Mutating a nanobody against TnpB

The target was the IS66 family insertion sequence element accessory protein TnpB from Sorangiineae bacterium MSr11954.

Target sequence: MFSANVRIFVSVERVDLRISFDRLAGIVRERFGDDPRGGSLFVFLNKATDRCKVLFYDRTGYALLYKRLDQGVFVAPPRTEGASRMEMSPEAFSRFLEGLAVEGKKKNSSVH

Starting nanobody, numbered sequentially along the chain: QVQLVESGGGLVRTGGSLRLSCAASGSTYRDFVWKWYRQAPGLQREWIATIVSRRPPYYASSVEGRFTGSRENEETVYLYLNNLEPEDTAVYYCEVVDRETDESYWGQGTQVTVSS

The predicted pose of the binder on its target:
């Protein structure tokens, strides 16, 4: 999987997942104010939230992990007012990728 | 062309219950993701529940344990609102998203008012 020290951010706004690497990197720069080449993972969801793209830069180029859930949806962490993206721990990201609730400021009982 | 109608809102006392419904028309055979939101005056719209086939519904922590979503059939979902508090006063909206096209459709909203 990814390093335990990696930072992972999920976009608050949903995106049209037909957009390219360059457009997603543009969102990271322009809307998040982050460096898309800096080694972090950037997660984007479609409107149905049953598909996600994870953008990252691996020293030689941009890469995408594109996942569709057969059942269920991805659940982003609770939104902070005014935020353009939310941070997840690597453990929370693992749960997120399986369509499980992501722990925010308090436990989400949907995991139980 | 999908059209959504929410209904079931109204005025209720603290501790009371309501059943909201969201009915889709114009769809014939679609796999939808159903989402419930609410918006109180002066606040941003808040996601509260997602209802999908073959999985238990998902809930925001602010409503978990009090609100229950269910799917009646392919065209209708319900949201049961229990143990209502004045802070639950808002316009409640249904969104449906077609999983194949990722097109979303919205209802007009239904007002829920919770009095002391």
């Amino acid at each position: 999987m990814f390093s335990a020290n990696v930072r992972i951010f999920v976009s608050v706004e949903r995106v049209d997942l037909r957009i390219s690497f360059d457009r997603l990197a543009g969102i990271v720069r322009e809307r998040f104010g982050d460096d898309p080449r800096g080694g972090s993972l950037f997660v984007f969801l479609n409107k149905a939230t049953d598909r996600c793209k994870v953008l990252f830069y691996d020293r030689t180029g941009y890469a995408l992990l594109y996942k569709r859930l057969d059942q269920g949806v991805f659940v982003a962490p609770p939104r902070t007012e005014g935020a353009s993206r939310m941070e997840m721990s690597p453990e929370a990201f693992s749960r997120f990728l399986e369509g499980l609730a992501v722990e925010g400021k308090k436990k989400n009982s949907s995991v139980h | 062309q999908v059209q959504l109608v929410e209904s079931g809102g109204g005025l209720v006392r603290t501790g009371g219950s309501l059943r909201l419904s969201c009915a889709a028309s114009g769809s014939t055979y679609r796999d939808f993701v159903w989402k419930w939101y609410r918006q109180a005056p002066g606040l941003q719209r808040e996601w509260i529940a997602t209802i999908v086939s073959r999985r238990p519904p998902y809930y925001a922590s602010s409503v978990e344990g009090r609100f229950t979503g269910s799917r009646e059939n392919e065209e209708t979902v319900y949201l049961y609102l229990n143990n209502l508090e004045p802070e639950d006063t808002a316009v409640y909206y249904c969104e449906v998203v077609d999983r194949e096209t990722d097109e979303s459709y919205w209802g007009q909203g239904t007002q829920v008012t919770v009095s002391s």

Every structure and binding effect described here was computed, not measured.

Round 1 tried R99->K in CDR3, and the predicted hold on the target was firmer than the starting design's. The arginine had formed a salt bridge with target D50 and hydrogen bonds to target R51 and L69. Lysine only grazed D50 and R51, and the binder shifted, so the contacts don't explain the gain. This variant became the template, the best design so far and the base for further mutations.

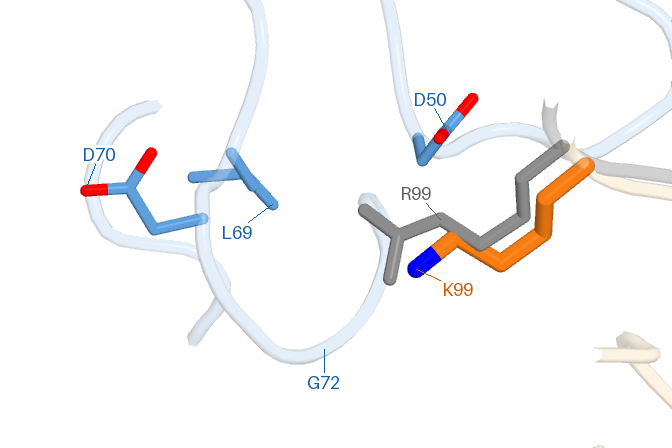
R99->K near target D50 and L69, with the old side chain gray, the new one orange and target residues blue. In every panel, a dashed line is a polar contact in that particular model; the text follows the consensus of the predictions, so the two can differ.

Round 2 made S104->V in CDR3, which was predicted to bind worse than the template. Serine had only brushed target K47, whereas valine packed against it. The binder also moved, which may have cost more than the packing gained.

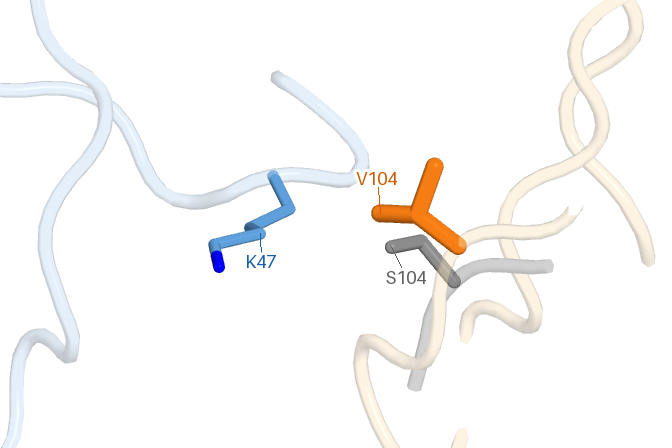
S104->V beside target K47.

In round 3, S104->I was modelled as binding much more loosely. Isoleucine also packed against target K47, and the binder shifted again, settling its R54 against target Q71 but breaking the hydrogen bond from its K35 to target T49. This template seemed to accommodate a branched hydrophobic side chain here poorly.

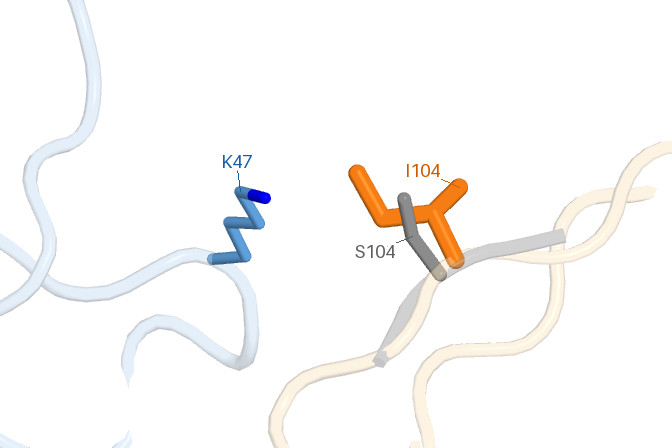
S104->I beside target K47.

Round 4 combined R54->S/R55->P in CDR2 with S104->I, and was predicted to weaken binding greatly. The arginines had lightly touched target Q71, G72 and G99. No reliable complex emerged, though S104->I was a suspect given its showing alone.

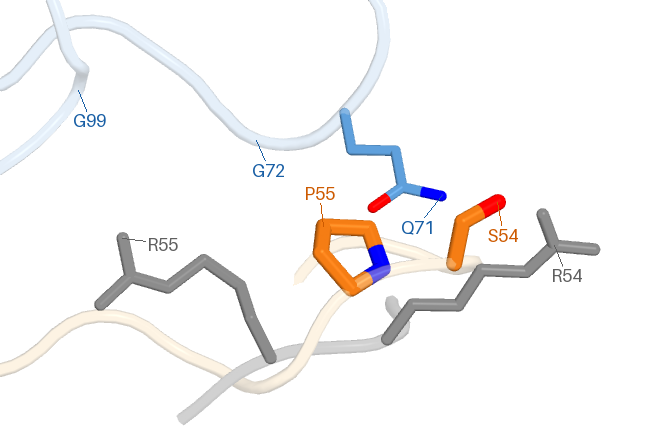
R54->S and R55->P near target Q71, G72 and G99.

Round 5's variant, S53->A/R54->S/R55->P, was about level with the template in predicted binding and was not kept. Position 53, also in CDR2, stayed off the target. S54 hydrogen-bonded to target Q71 and, backbone to backbone, to G72, while P55 rested on G72. The arginines thus looked dispensable, pointing further toward S104->I in the previous round.

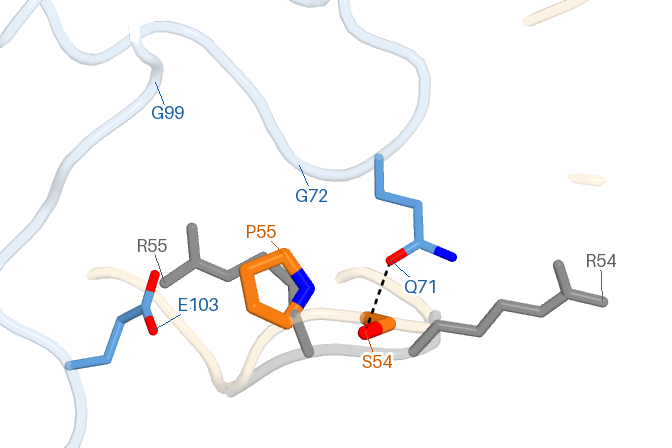
R54->S and R55->P near target Q71, G72 and E103.

With Y58->R/Y59->V/D102->Q in round 6, the computed hold was far looser. In CDR2, Y59 had made no lasting contact, but Y58 had lain across target G72, V73 and V75 and hydrogen-bonded to the V73 backbone. D102 in CDR3 had hydrogen-bonded to target N46 and the backbone of K47 and A48. The variant could not be placed with confidence, and losing either anchor might explain that.

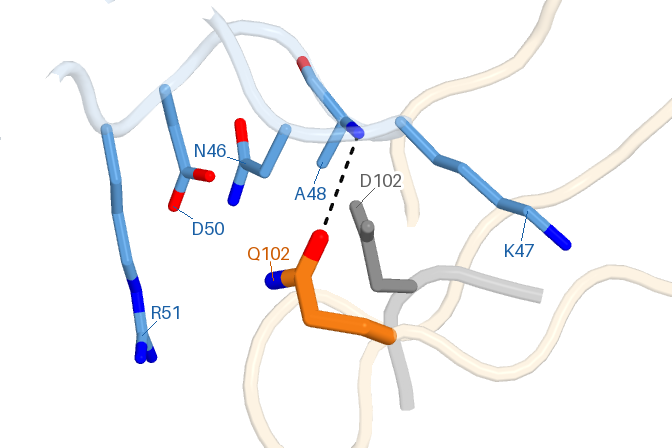
D102->Q near target N46, K47 and A48.

Round 7 tested R55->N, which was predicted to bind about as well as the template and was set aside. Asparagine sat against target G72, which arginine had only skimmed. Positive charge seemed unnecessary here.

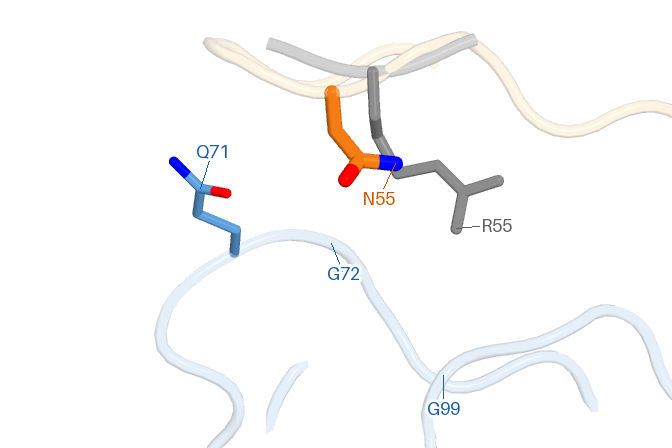
R55->N near target Q71, G72 and G99.

Round 8's V33->G/D102->E/S104->H was expected to bind far more loosely. V33 in CDR1 had packed against target V73, and glycine has no side chain to offer. Glutamate kept D102's charge but may have overreached its hydrogen-bond partners, while histidine added bulk where serine had brushed target K47. Without a dependable structure, the effects could not be separated.

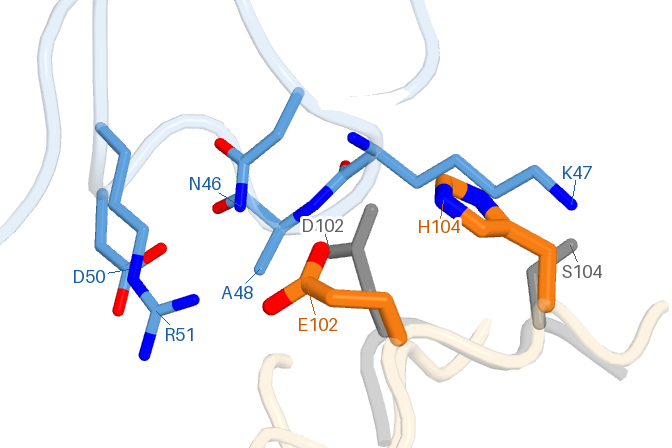
D102->E and S104->H laid onto the template's pose, near target N46, K47 and A48.

In round 9, V33->F/R54->K/V97->H was predicted to weaken binding sharply. R54 had only grazed target Q71, but V33 had fitted against target V73, and V97 in CDR3 against target K47 and A48. No convincing pose was found, perhaps because rings were too bulky for the valines' places.

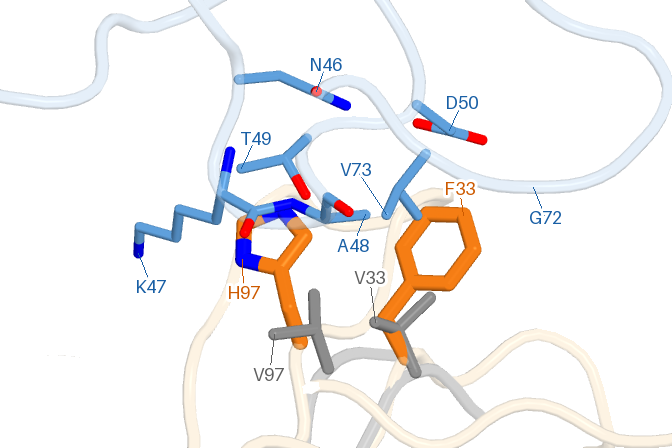
V33->F and V97->H laid onto the template's pose, near target K47, A48 and V73.

Round 10's T50->I/R54->S/D98->P variant was a stronger predicted binder and became the template. In CDR2, I50 packed against target V73, which threonine had hardly reached, a plausible benefit of matching hydrophobic surfaces. S54 touched target Q71 as lightly as arginine had, and position 98 in CDR3 stayed off the target, though proline may have stiffened the loop. The pose shifted, and no single mutation could be credited.

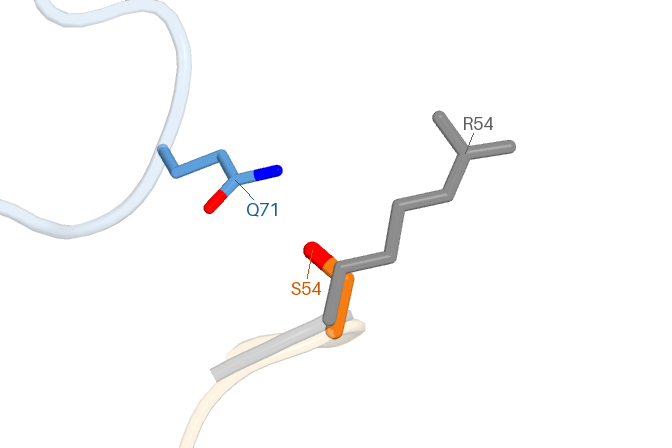
R54->S beside target Q71.

Round 11 brought K35->R/S54->L/Y58->W, and the modelled hold was looser. R35 in CDR1 kept lysine's hydrogen bonds and added another to the target's A48 backbone, while L54 packed against target Q71. Tryptophan still covered target G72, V73 and V75 but lost tyrosine's hydrogen bonds to the V73 and G99 backbone. The binder moved, gaining a salt bridge from E95 to target R14 but losing framework packing by Q44 on target R79 and E81, and by W47 on target V75. The losses apparently outweighed the gains.

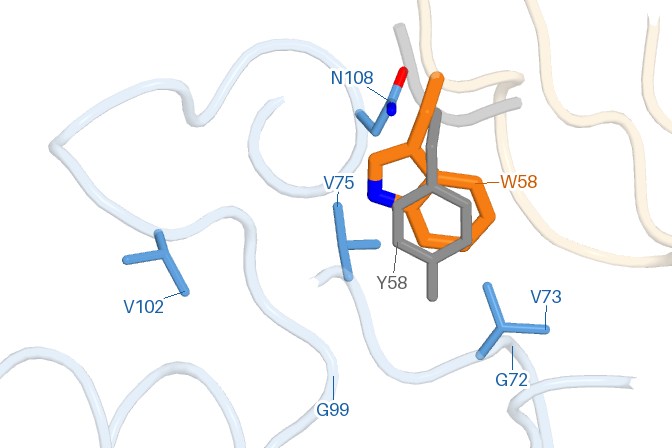
Y58->W near target G72, V73, V75 and G99.

In round 12, E95->Q/V97->A/D102->E, all in CDR3, was predicted to bind far worse and yielded no trustworthy complex. E95 had no steady partner in this template. Likelier causes were trimming V97 away from target K47 and A48, or lengthening D102 within its hydrogen-bond network.

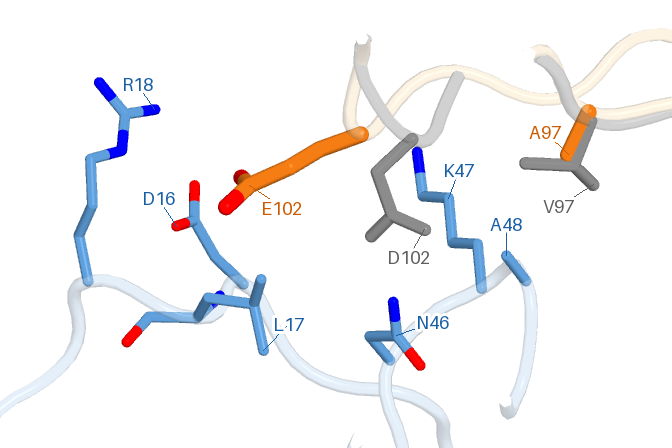
D102->E and V97->A laid onto the template's pose, near target N46, K47 and A48.

Round 13's I50->T/K99->R/S104->E was computed to bind about as tightly as the template, which stayed. T50 loosened the contact with target V73, while R99 recovered its bonds to target D50 and L69. E104 formed salt bridges with target R14 and K47, and binder E95 also paired with R14, but binder K35 lost its bond to the K47 backbone. Gains and losses may have cancelled.

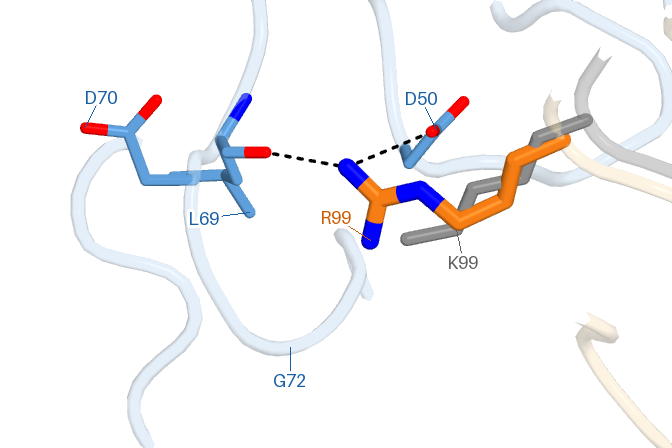
K99->R near target D50 and L69.

Round 14 tried K35->D/V97->W/K99->R, which was predicted to weaken binding severely and left the pose unresolved. Arginine at 99, beside target D50, had been tolerated before. Aspartate might have suited the nearby target R14, but was probably too short for K35's hydrogen bonds to target K47 and T49. Tryptophan may have crowded V97's spot against target K47 and A48.

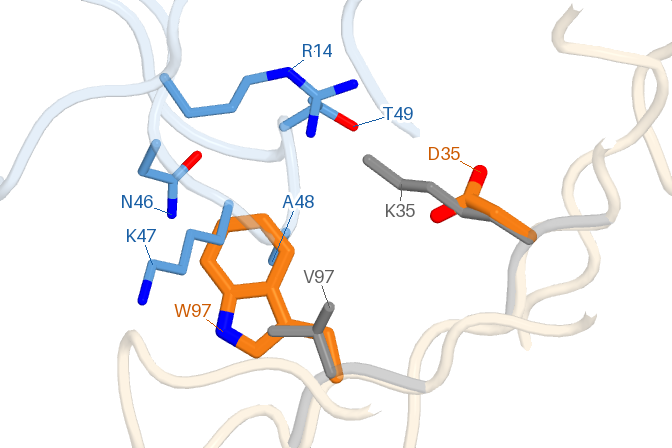
V97->W and K35->D laid onto the template's pose, near target R14, K47, A48 and T49.

The I50->V/Y58->R/S104->V variant of round 15 was a far weaker predicted binder, with no credible placement. It shortened the side chain on target V73, put a charge in place of the ring covering target G72, V73 and V75, and repeated the valine near target K47 from round 2. Any of these could have contributed.

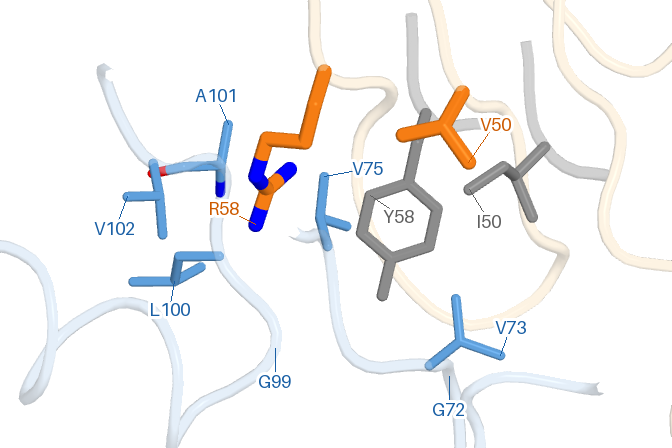
Y58->R and I50->V near target G72, V73 and V75.

With D102->Y alone in round 16, the predicted hold was far looser, and no pose could be trusted. Although aspartate sat near the like charge of target D50, its hydrogen bonds to target N46, K47 and A48 appeared to matter more. A small carboxylate suits backbone NH groups in a loop, and a bulky ring is a poor substitute.

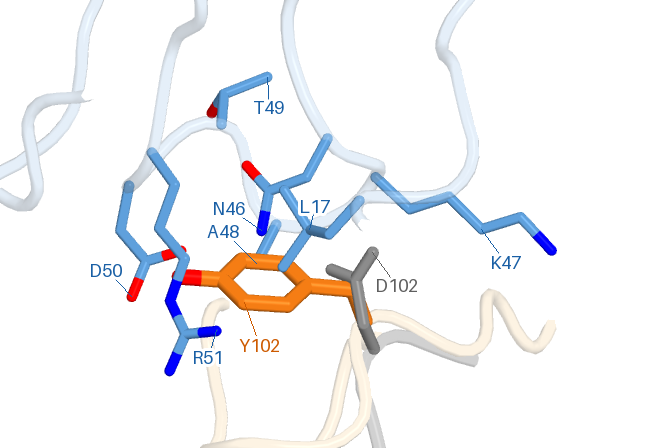
D102->Y laid onto the template's pose, near target N46, K47, A48 and D50.

Round 17 made R55->P, which was expected to bind about equally well and was not adopted. Proline packed against target G72 as arginine had. Binder S54 gained a backbone hydrogen bond to G72, without a clear payoff.

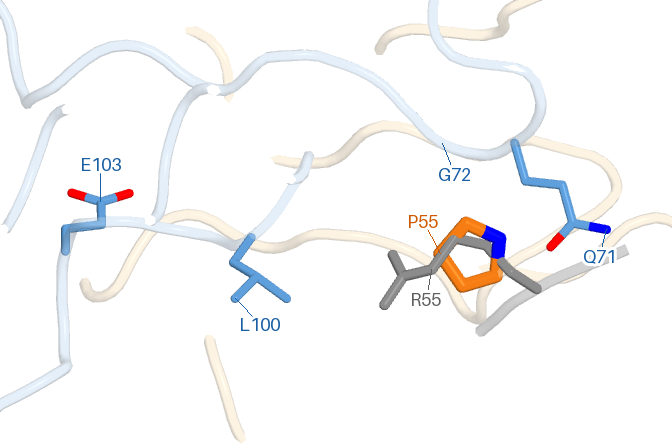
R55->P near target Q71 and G72.

In round 18, S53->A was modelled as binding much like the template, which was retained. Neither side chain kept contact with the target, so the hydroxyl probably mattered little.

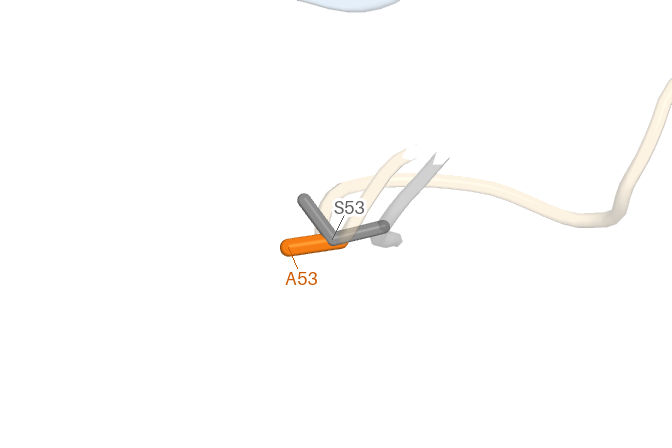
S53->A, with no target residue close enough to draw.

Round 19 combined F32->L/R55->P/S104->I, which was predicted to strengthen binding and became the template. Position 32 in CDR1 stayed off the target, P55 kept the contact with target G72, and I104 packed against target K47. Binder Y37 gained a hydrogen bond and E95 a salt bridge to target R14, and S54 bonded to the G72 backbone, while K35 lost its bond to the K47 backbone. R55->P alone had been neutral and S104->I harmful on an earlier template, so the benefit seemed to depend on the surrounding mutations.

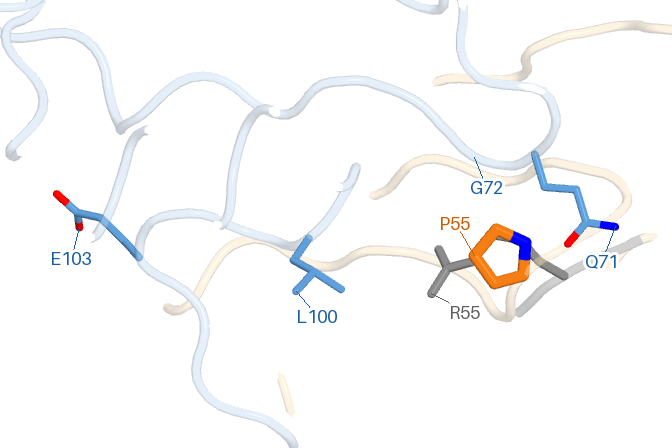
R55->P near target Q71 and G72.

That design was the best overall, with a confidently modelled interface and far better predicted binding than the start. It carried F32->L/T50->I/R54->S/R55->P/D98->P/R99->K/S104->I.

Final sequence: QVQLVESGGGLVRTGGSLRLSCAASGSTYRDLVWKWYRQAPGLQREWIAIIVSSPPPYYASSVEGRFTGSRENEETVYLYLNNLEPEDTAVYYCEVVPKETDEIYWGQGTQVTVSS

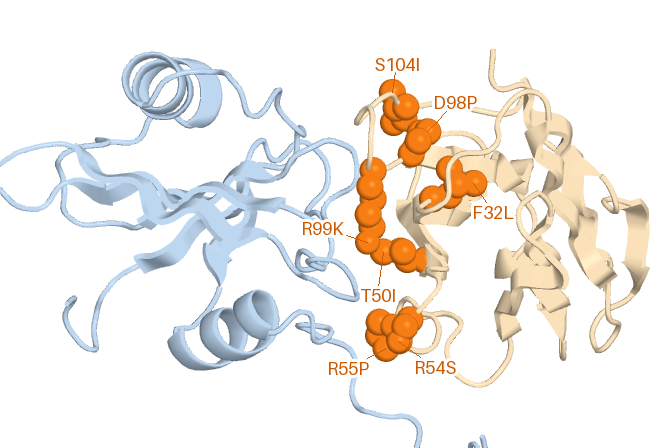
The final complex, target pale blue and binder pale orange, with side chains that differ from the start as orange spheres.

The predictions favor a binder that grips two target loops. At the target's N46 to D50 loop, they favor aspartate at binder position 102, the clearest requirement, with a compact valine at 97 and lysine at 35 for hydrogen bonding. Lysine at 99 did better than arginine when compared directly. Over target G72, V73 and V75, they favor tyrosine at 58, offering both a ring and a hydroxyl, supported by hydrophobic V33, I50 and W47. Binder Y37 and E95 supply polar and acidic partners for target R14, and Q44 hydrogen-bonds to target R79.

Binder positions 53 to 55 appear forgiving and need no positive charge, while isoleucine at 104 is favored only in the right company. The predictions argue against replacing D102 and, less firmly because those mutations came in groups, against resizing V33 or V97, swapping out K35, or giving up Y58.